Antibody Fv design against a DUF1871 domain-containing protein

The target was a DUF1871 domain-containing protein from Bacillota.

Target sequence: MKYNKIEKIINDWDPINLFPYSPPDEYRTEIEKIYNSCDKVCDKEALGRLIYKVFVDEFGDDVFKFNVNKCVEIAGLILSEDTL

Starting Fv, numbered sequentially along each chain: VH: DVQLQESGPSLVKPSQTLSLTCSVTGDSNPLGYRSWIRKFPGNRLEYMGYVFYRRRRFYNPSLKSRISITRDTSKNQYYLDLNSVTTEDTATYYCANGFDYYWGQGTLVTVSA VL: DIVLTQSPATLSVTPGNSVSLSCRASQSIGNYLHWYQQKSHESPRLLIKYANKLESGIPSRFRGRGRGTRFRLSINSVETEDFGMYFCQQGYRYPLTFGGGTKLEIK

In silico complex, binder last:
């Protein structure tokens, strides 16, 4: 699992609407947590719940407005082999 | 219009904690980025850090563990605490809204025995 | 940390003439370079964001250019109200950093 792929997907998603006001690496903490966990989590639904927890733990559910189903969708993009 | 106003002591003794308050008025989104920046004698500017929402904070590594930035959303205020100050911490301290880069008027703090 | 080097340190100009101020970054920062003006006893005022985007309410005689490591602020036909300090600031990586400033003064 490549860090740069996760970074692109999370930055393009921008779930907290931080850009363009923040530096381009503002999500680095969240991306690192996802990256470091990817070897342990190969399942889309499990990675989606991890993504949900990462963002809710950092921002709270009053700021992070997406549900687990959206996070599973993002996990699917991260796990996709369609990089060609 | 967003207005930011710094308040706190203008003179602090070495080894004490410098504590400043930023009061924010006119902000329709009071939960955005809230920053502290200081300007040293000689016009050097240093970004000190920010607080954002409930938990997200950033502190300049140059300040190590001396800095704390906190907020009280019920008062529309946020705070700078800088521990163990020396004369090198003499500067004009600005609070700023990171979203639109509005700056307060600044407050000069002198660290002197 | 990303170091921003501004030159010249002081620039003397007669009102009506044009000037150009330089800011160089120690590494590529894309277009994440902002320009501020600070007059005596005032707080910094944002002039230009993202290298070339003029902030609302700023006169069109101010123009920013550059990308990567080399940036310039131009003032066409300097007016007396333009004298003061000018700072560049990078917004690419924390900690955000500022240049040492250029003082624009009357010749």
């Amino acid at each position: 699992m490549k860090y740069n792929k996760i970074e692109k997907i999370i930055n393009d998603w921008d779930p907290i609407n931080l850009f363009p006001y923040s530096p381009p690496d503002e999500y680095r903490t969240e991306i690192e947590k996802i990256y470091n966990s990817c070897d342990k989590v190969c399942d889309k639904e499990a990675l989606g719940r991890l993504i949900y927890k990462v963002f809710v733990d950092e921002f709270g559910d009053d700021v992070f407005k997406f549900n687990v189903n959206k996070c599973v969708e993002i996990a699917g993009l991260i796990l996709s082999e369609d990089t060609l | 219009d967003v207005q930011l106003q710094e308040s706190g002591p203008s003179l602090v003794k070495p080894s004490q904690t410098l504590s400043l308050t930023c009061s924010v008025t006119g902000d329709s989104n009071p939960l955005g980025y809230r920053s502290w920046i200081r300007k040293f004698p000689g016009n050097r500017l240093e970004y000190m850090g920010y607080v954002f929402y409930r938990r997200r904070r950033f502190y300049n590594p140059s300040l190590k563990s001396r800095i704390s930035i906190t907020r009280d959303t019920s008062k529309n205020q946020y705070y700078l605490d800088l521990n163990s100050v020396t004369t090198e911490d003499t500067a004009t301290y600005y609070c700023a809204n990171g979203f639109d880069y509005y700056w307060g008027q600044g407050t000069l703090v002198t660290v002197s025995a | 940390d990303i170091v921003l080097t501004q030159s010249p340190a002081t620039l003397s100009v007669t009102p009506g003439n044009s000037v150009s101020l330089s800011c160089r970054a120690s590494q590529s920062i894309g277009n994440y370079l902002h320009w501020y003006q600070q007059k005596s006893h005032e707080s910094p005022r944002l002039l230009i964001k993202y290298a070339n985007k003029l902030e609302s309410g700023i006169p069109s005689r101010f123009r920013g250019r550059g990308r990567g490591t080399r940036f310039r602020l131009s003032i066409n036909s300097v007016e007396t109200e333009d004298f003061g300090m000018y700072f560049c600031q990078q917004g690419y990586r924390y900690p955000l950093t500022f240049g040492g400033g250029t003082k624009l003064e009357i010749k």

All structures and binding outcomes here were predicted from modeled complexes, and none was measured.

1. Changing VH F to E at position 58 and VL Y to E at position 94 was predicted to reduce affinity relative to the starting design, which remained the incumbent. VH F58, in CDR-H2, had only grazed target R28, while VL Y94, in CDR-L3, had packed against target P23 and hydrogen-bonded to target E26. The variant could not be placed reliably. Two new carboxylates near an acidic surface may have been repelled.

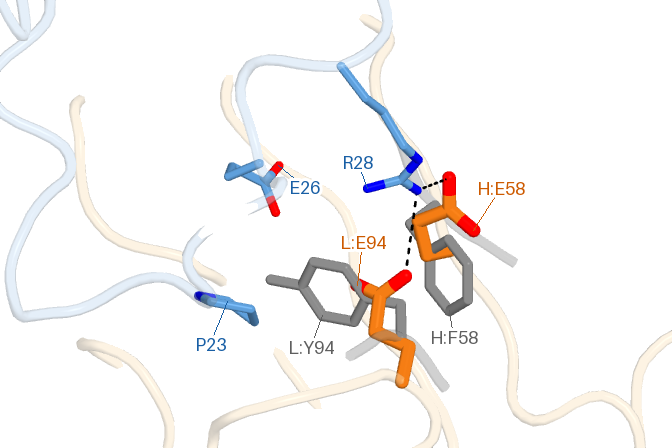
VL Y to E at position 94 and VH F to E at position 58 near target P23, E26 and R28, with old side chains gray, new ones orange and target residues blue. Each close-up shows one of several predicted models, with close polar atoms joined by dashes; a bond that most other predictions lack is treated as absent in the text.

2. Applied to the incumbent, VH Y to S at position 53 with VL Y to W at position 94 was roughly binding-neutral in the model, and neither was kept. In CDR-H2, VH S53 rested against target F59, where the tyrosine had rested against V63. VL W94 packed on target P23 and E26 and still hydrogen-bonded to E26. Tryptophan, like tyrosine, offers both a ring and a donor, which probably let it stand in.

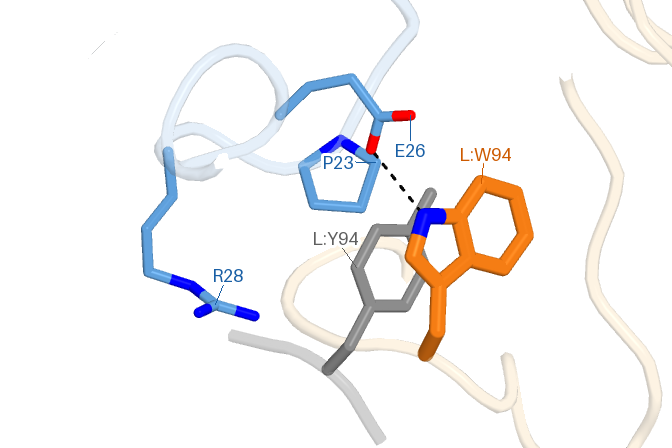
VL Y to W at position 94, beside target P23, E26 and R28.

3. VH Y to H at position 53 was flagged as likely to leave predicted affinity about unchanged, so the incumbent stayed. Histidine kept the packing on target V63 and added hydrogen bonds to target D62 and the F59 backbone. Elsewhere, VL Y50 gained a hydrogen bond to the target Y21 backbone, and VH F52 lost its packing on target L18. The new bonds may have merely offset that loss and the cost of shedding water.

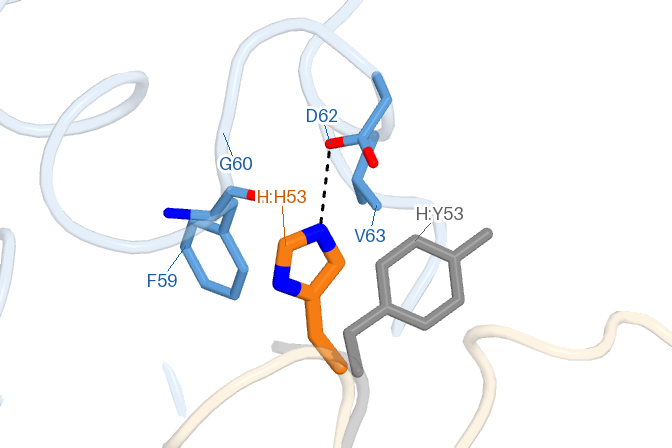
VH Y to H at position 53, with target F59, G60, D62 and V63.

4. On its own, VL Y to E at position 94 seemed unfavorable to modeled binding and was dropped. No dependable pose emerged. Glutamate has no ring to lay against target P23 and, when charged, cannot donate a hydrogen bond to E26. This change alone was therefore enough for a predicted loss, leaving the role of VH position 58 in step 1 unresolved.

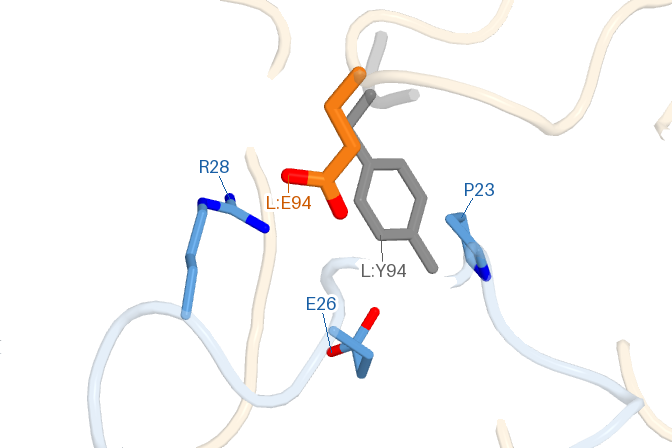
VL Y to E at position 94, laid onto the earlier design's pose near target P23, E26 and R28.

5. The next variant had VH Y to K at position 53, VH R to L at position 55, VL Y to S at position 94 and VL L to K at position 96. It was the weaker predicted binder and was discarded. Its pose was uncertain, but the changes put at risk VH Y53's packing on target V63, VH R55's hydrogen bond to the target D57 backbone, and VL Y94's hold on P23 and E26. VL L96 had only brushed target P23. No one change could be blamed.

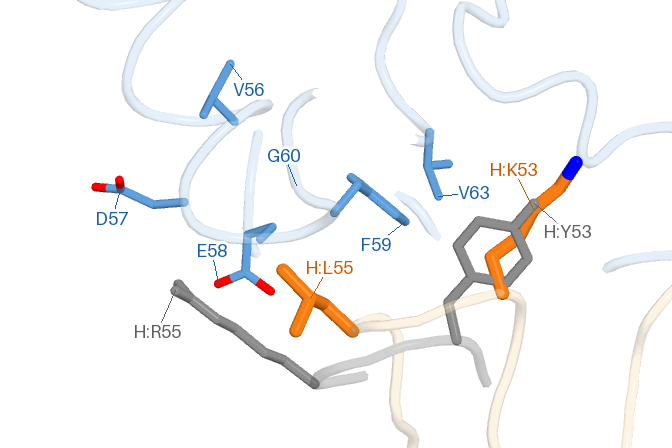
VH R to L at position 55 and Y to K at position 53, beside target V56 through G60 and V63.

6. VL Y to D at position 94 was predicted to lower affinity, and the incumbent stood. As with glutamate, the model found no convincing pose. Shortening the acid did not help, presumably because it still lacked a ring for target P23 and brought negative charge toward E26.

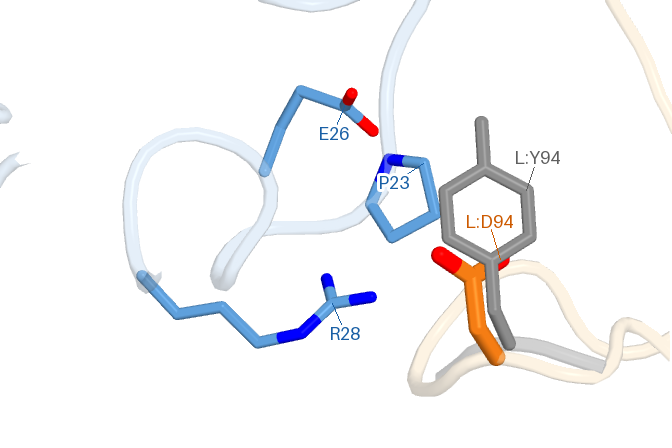
VL Y to D at position 94, laid onto the earlier design's pose near target P23, E26 and R28.

7. Together, VH F to G at position 99 and VL R to G at position 93 disfavored computed binding and were not kept. VH F99, in CDR-H3, had packed on target Y21, and VL R93, in CDR-L3, on target D25. The variant's placement was unreliable. Glycine removed both side chains and may have loosened both loops, though their separate costs were unknown.

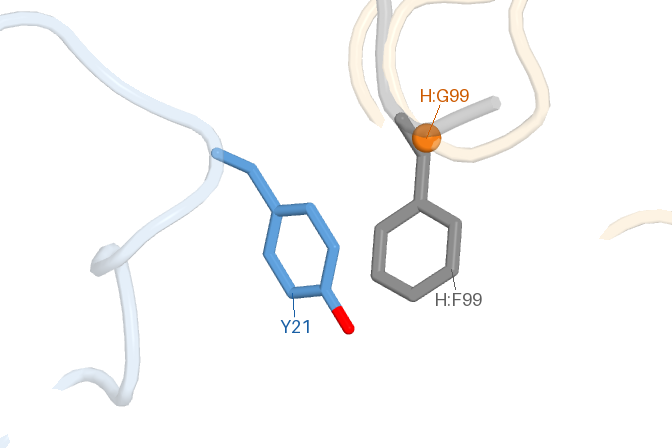
VH F to G at position 99, laid onto the earlier design's pose beside target Y21.

8. VH R to N at position 56, VH F to W at position 58, VL G to F at position 91 and VL Y to T at position 94 were jointly flagged for a predicted affinity loss and set aside. No trustworthy pose resulted. VH R56, in CDR-H2, had formed salt bridges with target E26, E30 and E58, hydrogen-bonded to the E26 backbone and packed on E58 and F59. Short, neutral asparagine was unlikely to replace all that. The variant also lost the VL Y94 ring and added bulk where VL G91 had skimmed target P23 and P24 and VH F58 had skimmed R28, so several causes were plausible.

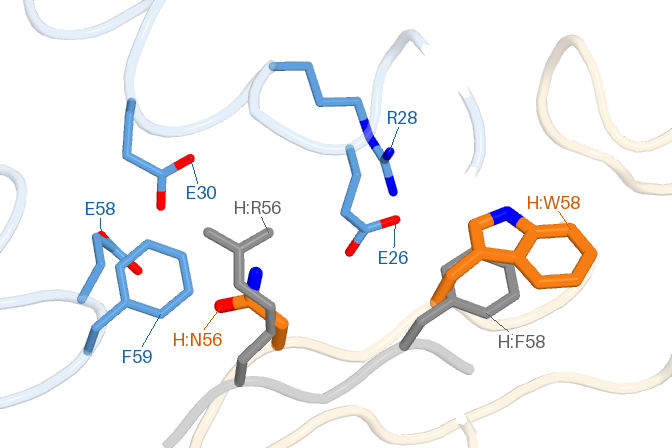
VH R to N at position 56 and F to W at position 58, with target E26, R28, E30, E58 and F59.

9. In VH, Y to F at position 33, R to N at position 54, R to K at position 56 and F to G at position 99 together appeared unfavorable to predicted binding, leaving the incumbent in place. The pose was again unresolved. VH Y33, in CDR-H1, lost the hydroxyl that could hydrogen-bond to target E26, VH position 54 lost the charge that had paired with D62, and VH position 99 lost the ring that had met Y21. Lysine kept the charge at VH position 56, but its own effect could not be separated out.

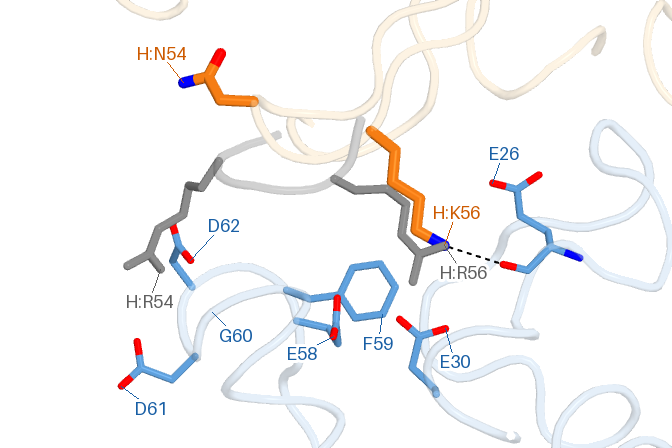
VH R to K at position 56 and R to N at position 54, near target E26, E30, E58, F59 and D62.

10. The variant with VH Y to H at position 33 and VH F to Y at position 58 was the stronger predicted binder and became the incumbent, carrying both changes forward. VH Y58 packed on target R28, which phenylalanine had hardly reached, and aromatic rings generally sit well against arginine. VH H33, however, made no consistent contact, whereas tyrosine had packed on and hydrogen-bonded to target E26. The contacts explained the gain only partly, and neither change was tested alone.

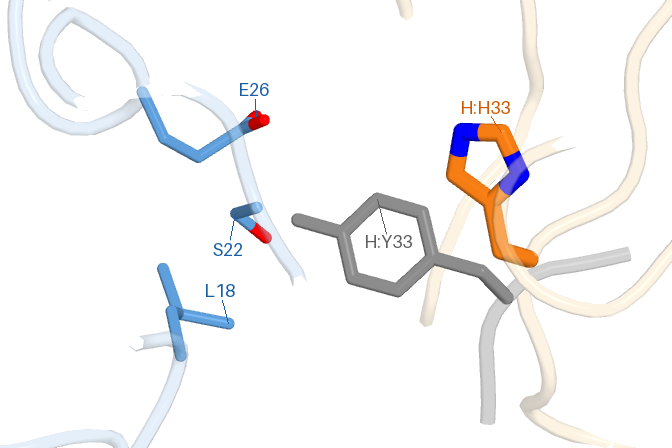
VH Y to H at position 33, with target L18, S22 and E26.

11. VH R to Q at position 56 was predicted to reduce affinity sharply and was rejected. The arginine had still bridged target E26, E30 and E58, bonded to the E26 backbone and packed on F59, despite lying near the like-charged target R28. With glutamine, no pose was credible. Glutamine can donate hydrogen bonds but is neutral, which suggested that this acidic cluster needed a positive charge.

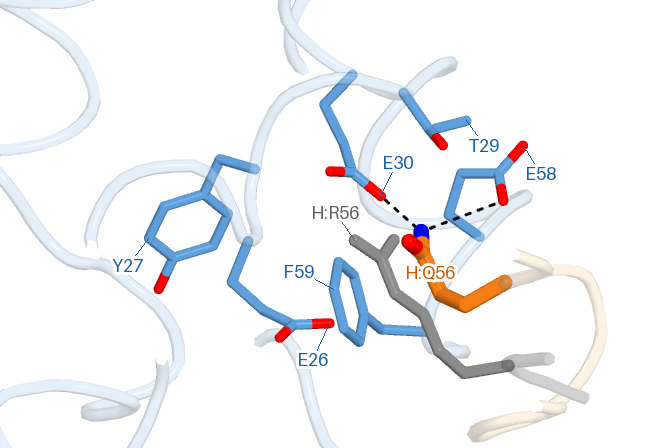
VH R to Q at position 56, near target E26, E30, E58 and F59.

12. Applied to the incumbent, VH Y to V at position 53, VL Y to M at position 92, VL R to L at position 93 and VL Y to R at position 94 disfavored modeled binding and were dropped. VH Y53 had packed on target V63, VL Y92 on P24 and VL R93 on D25. VL Y94 by now lay against target P23, E26 and R28, hydrogen-bonding to E26 and, through its own backbone, to D25. The variant had no reliable pose. Rewriting three adjacent CDR-L3 residues may have spoiled their fit to this target loop.

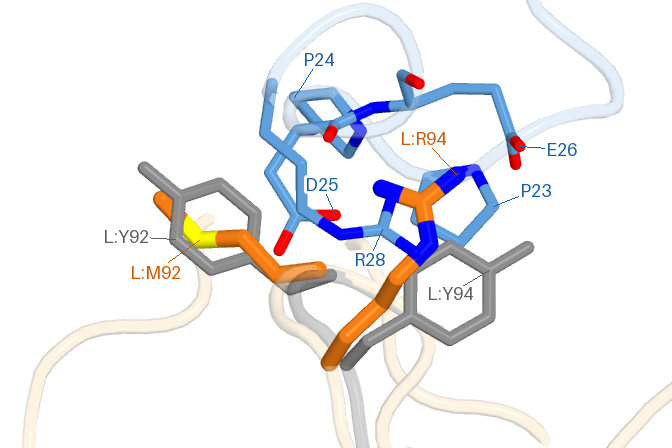
VL Y to R at position 94 and Y to M at position 92, laid onto the earlier design's pose near target P23 through E26 and R28.

13. VL Y to Q at position 32 with VL Y to A at position 94 was flagged for a predicted loss of affinity, and the incumbent stayed. VL Y32, in CDR-L1, had packed on target P24, and VL Y94 had covered P23, E26 and R28. Neither replacement held a lasting contact. The pose shifted, and VH Y53 and F99 came away from target V63 and Y21 respectively. The two rings, by lying against prolines, may have helped orient the whole Fv.

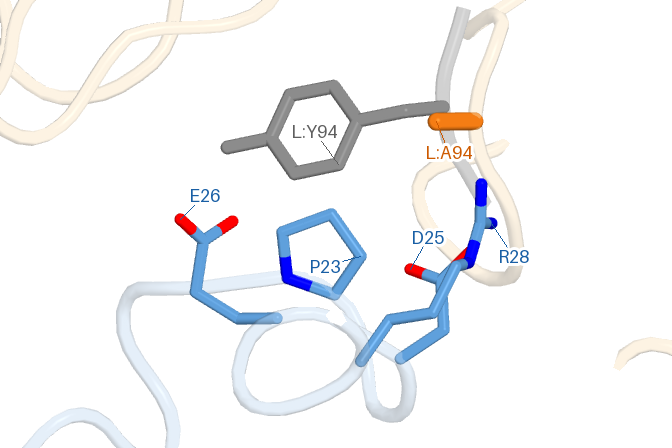
VL Y to A at position 94, with target P23, D25, E26 and R28.

14. VH F to I at position 99 seemed strongly favorable to predicted binding and produced the new incumbent. Phenylalanine had packed on target Y21 and S22, while isoleucine packed only on S22, so the contacts did not explain the large gain. A compact, branched hydrophobe may have fitted the space or supported CDR-H3 better. Both variants with glycine here had fared worse, though each carried other changes.

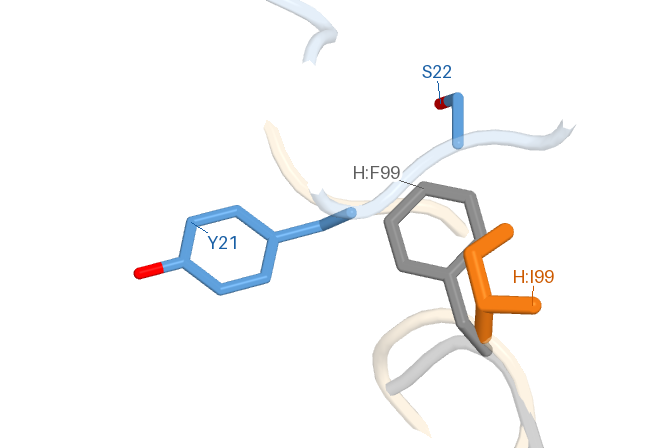
VH F to I at position 99, beside target Y21 and S22.

15. The variant with VH Y to G at position 53 was by far the weaker predicted binder and was not kept. Packing on target V63 dwindled to a graze, and VL Y94 lost its backbone hydrogen bond to target D25. Histidine had been tolerated here, as had serine in a paired change, so a large ring did not appear essential. Having no side chain at all may have made CDR-H2 too flexible.

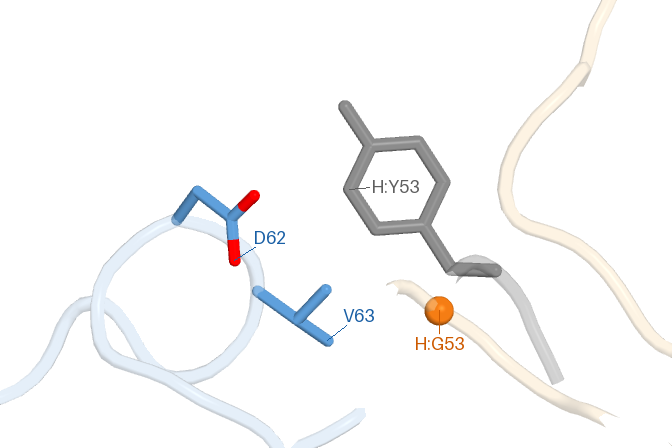
VH Y to G at position 53, beside target D62 and V63.

16. VH P to I at position 30, VH R to V at position 54, VH R to K at position 56 and VL N to S at position 52 were together predicted to enhance affinity, and all were kept. VH K56 retained the salt bridge to target E30 and the packing on F59. It lacked arginine's bonds to E26 and its bridge to E58, but packed on E58 and formed a backbone-to-backbone hydrogen bond with it. VH V54 gave up the salt bridge to target D62. VH position 30 (CDR-H1) and VL position 52 (CDR-L2) made no regular contact before or after. The contacts left the gain largely unexplained, but lysine at VH position 56, also present in step 9, was evidently workable in this setting.

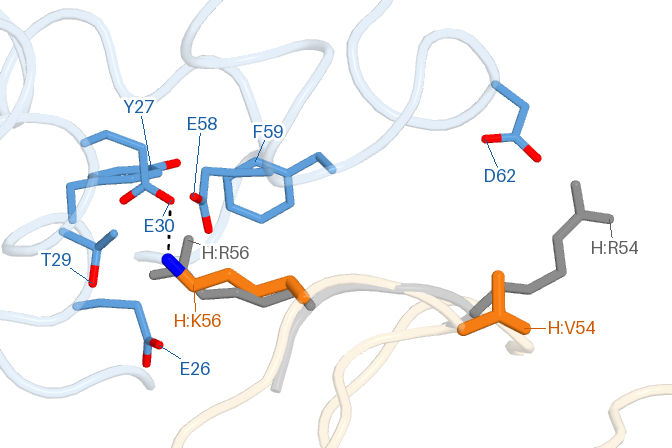
VH R to K at position 56 and R to V at position 54, near target E26, E30, E58, F59 and D62.

The best design overall combined the changes from steps 10, 14 and 16 and was predicted to bind far better than the start.

Final Fv: VH: DVQLQESGPSLVKPSQTLSLTCSVTGDSNILGHRSWIRKFPGNRLEYMGYVFYVRKRYYNPSLKSRISITRDTSKNQYYLDLNSVTTEDTATYYCANGIDYYWGQGTLVTVSA VL: DIVLTQSPATLSVTPGNSVSLSCRASQSIGNYLHWYQQKSHESPRLLIKYASKLESGIPSRFRGRGRGTRFRLSINSVETEDFGMYFCQQGYRYPLTFGGGTKLEIK

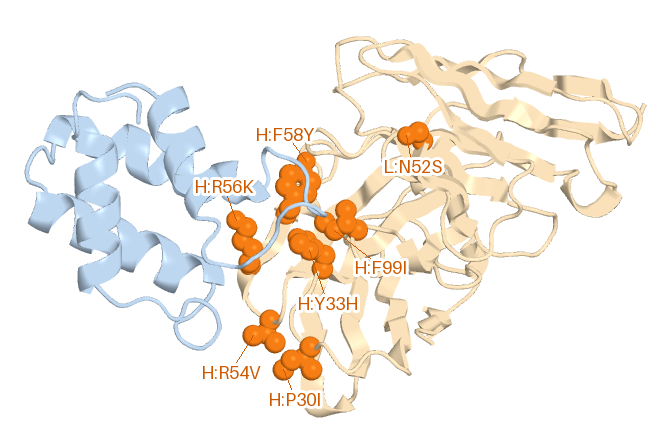
The whole final complex, with the target pale blue, the binder pale orange and side chains that differ from the start as orange spheres.

In the confidently modeled final complex, VH H33 did reach target E26, VH Y53 added a hydrogen bond to D62, and VH I99 packed on Y21 and P23.

The predictions favored a positive side chain, R or K, at VH position 56, facing target E30 and E58. They favored an aromatic donor, Y or possibly W, at VL position 94, against target P23 and E26, and a compact hydrophobe, I, at VH position 99. VH position 53 suited Y or H beside target V63.

The favored design also offered target E26 hydrogen bonds from VH H33 and Y50, and set VH F52 against target I16, L18 and F59. VH R55 and VL Y50 bonded to the target backbone at D57 and P20 respectively, VL Y32 and Y92 lay against P24, and VL R93 met D25. These supporting positions were not tested singly.

The predictions argued against acids at VL position 94, glycine at VH position 53 and neutral glutamine at VH position 56. Less certainly, they disfavored stripping away the side chain at VH position 99 or the VL rings that covered the target's prolines.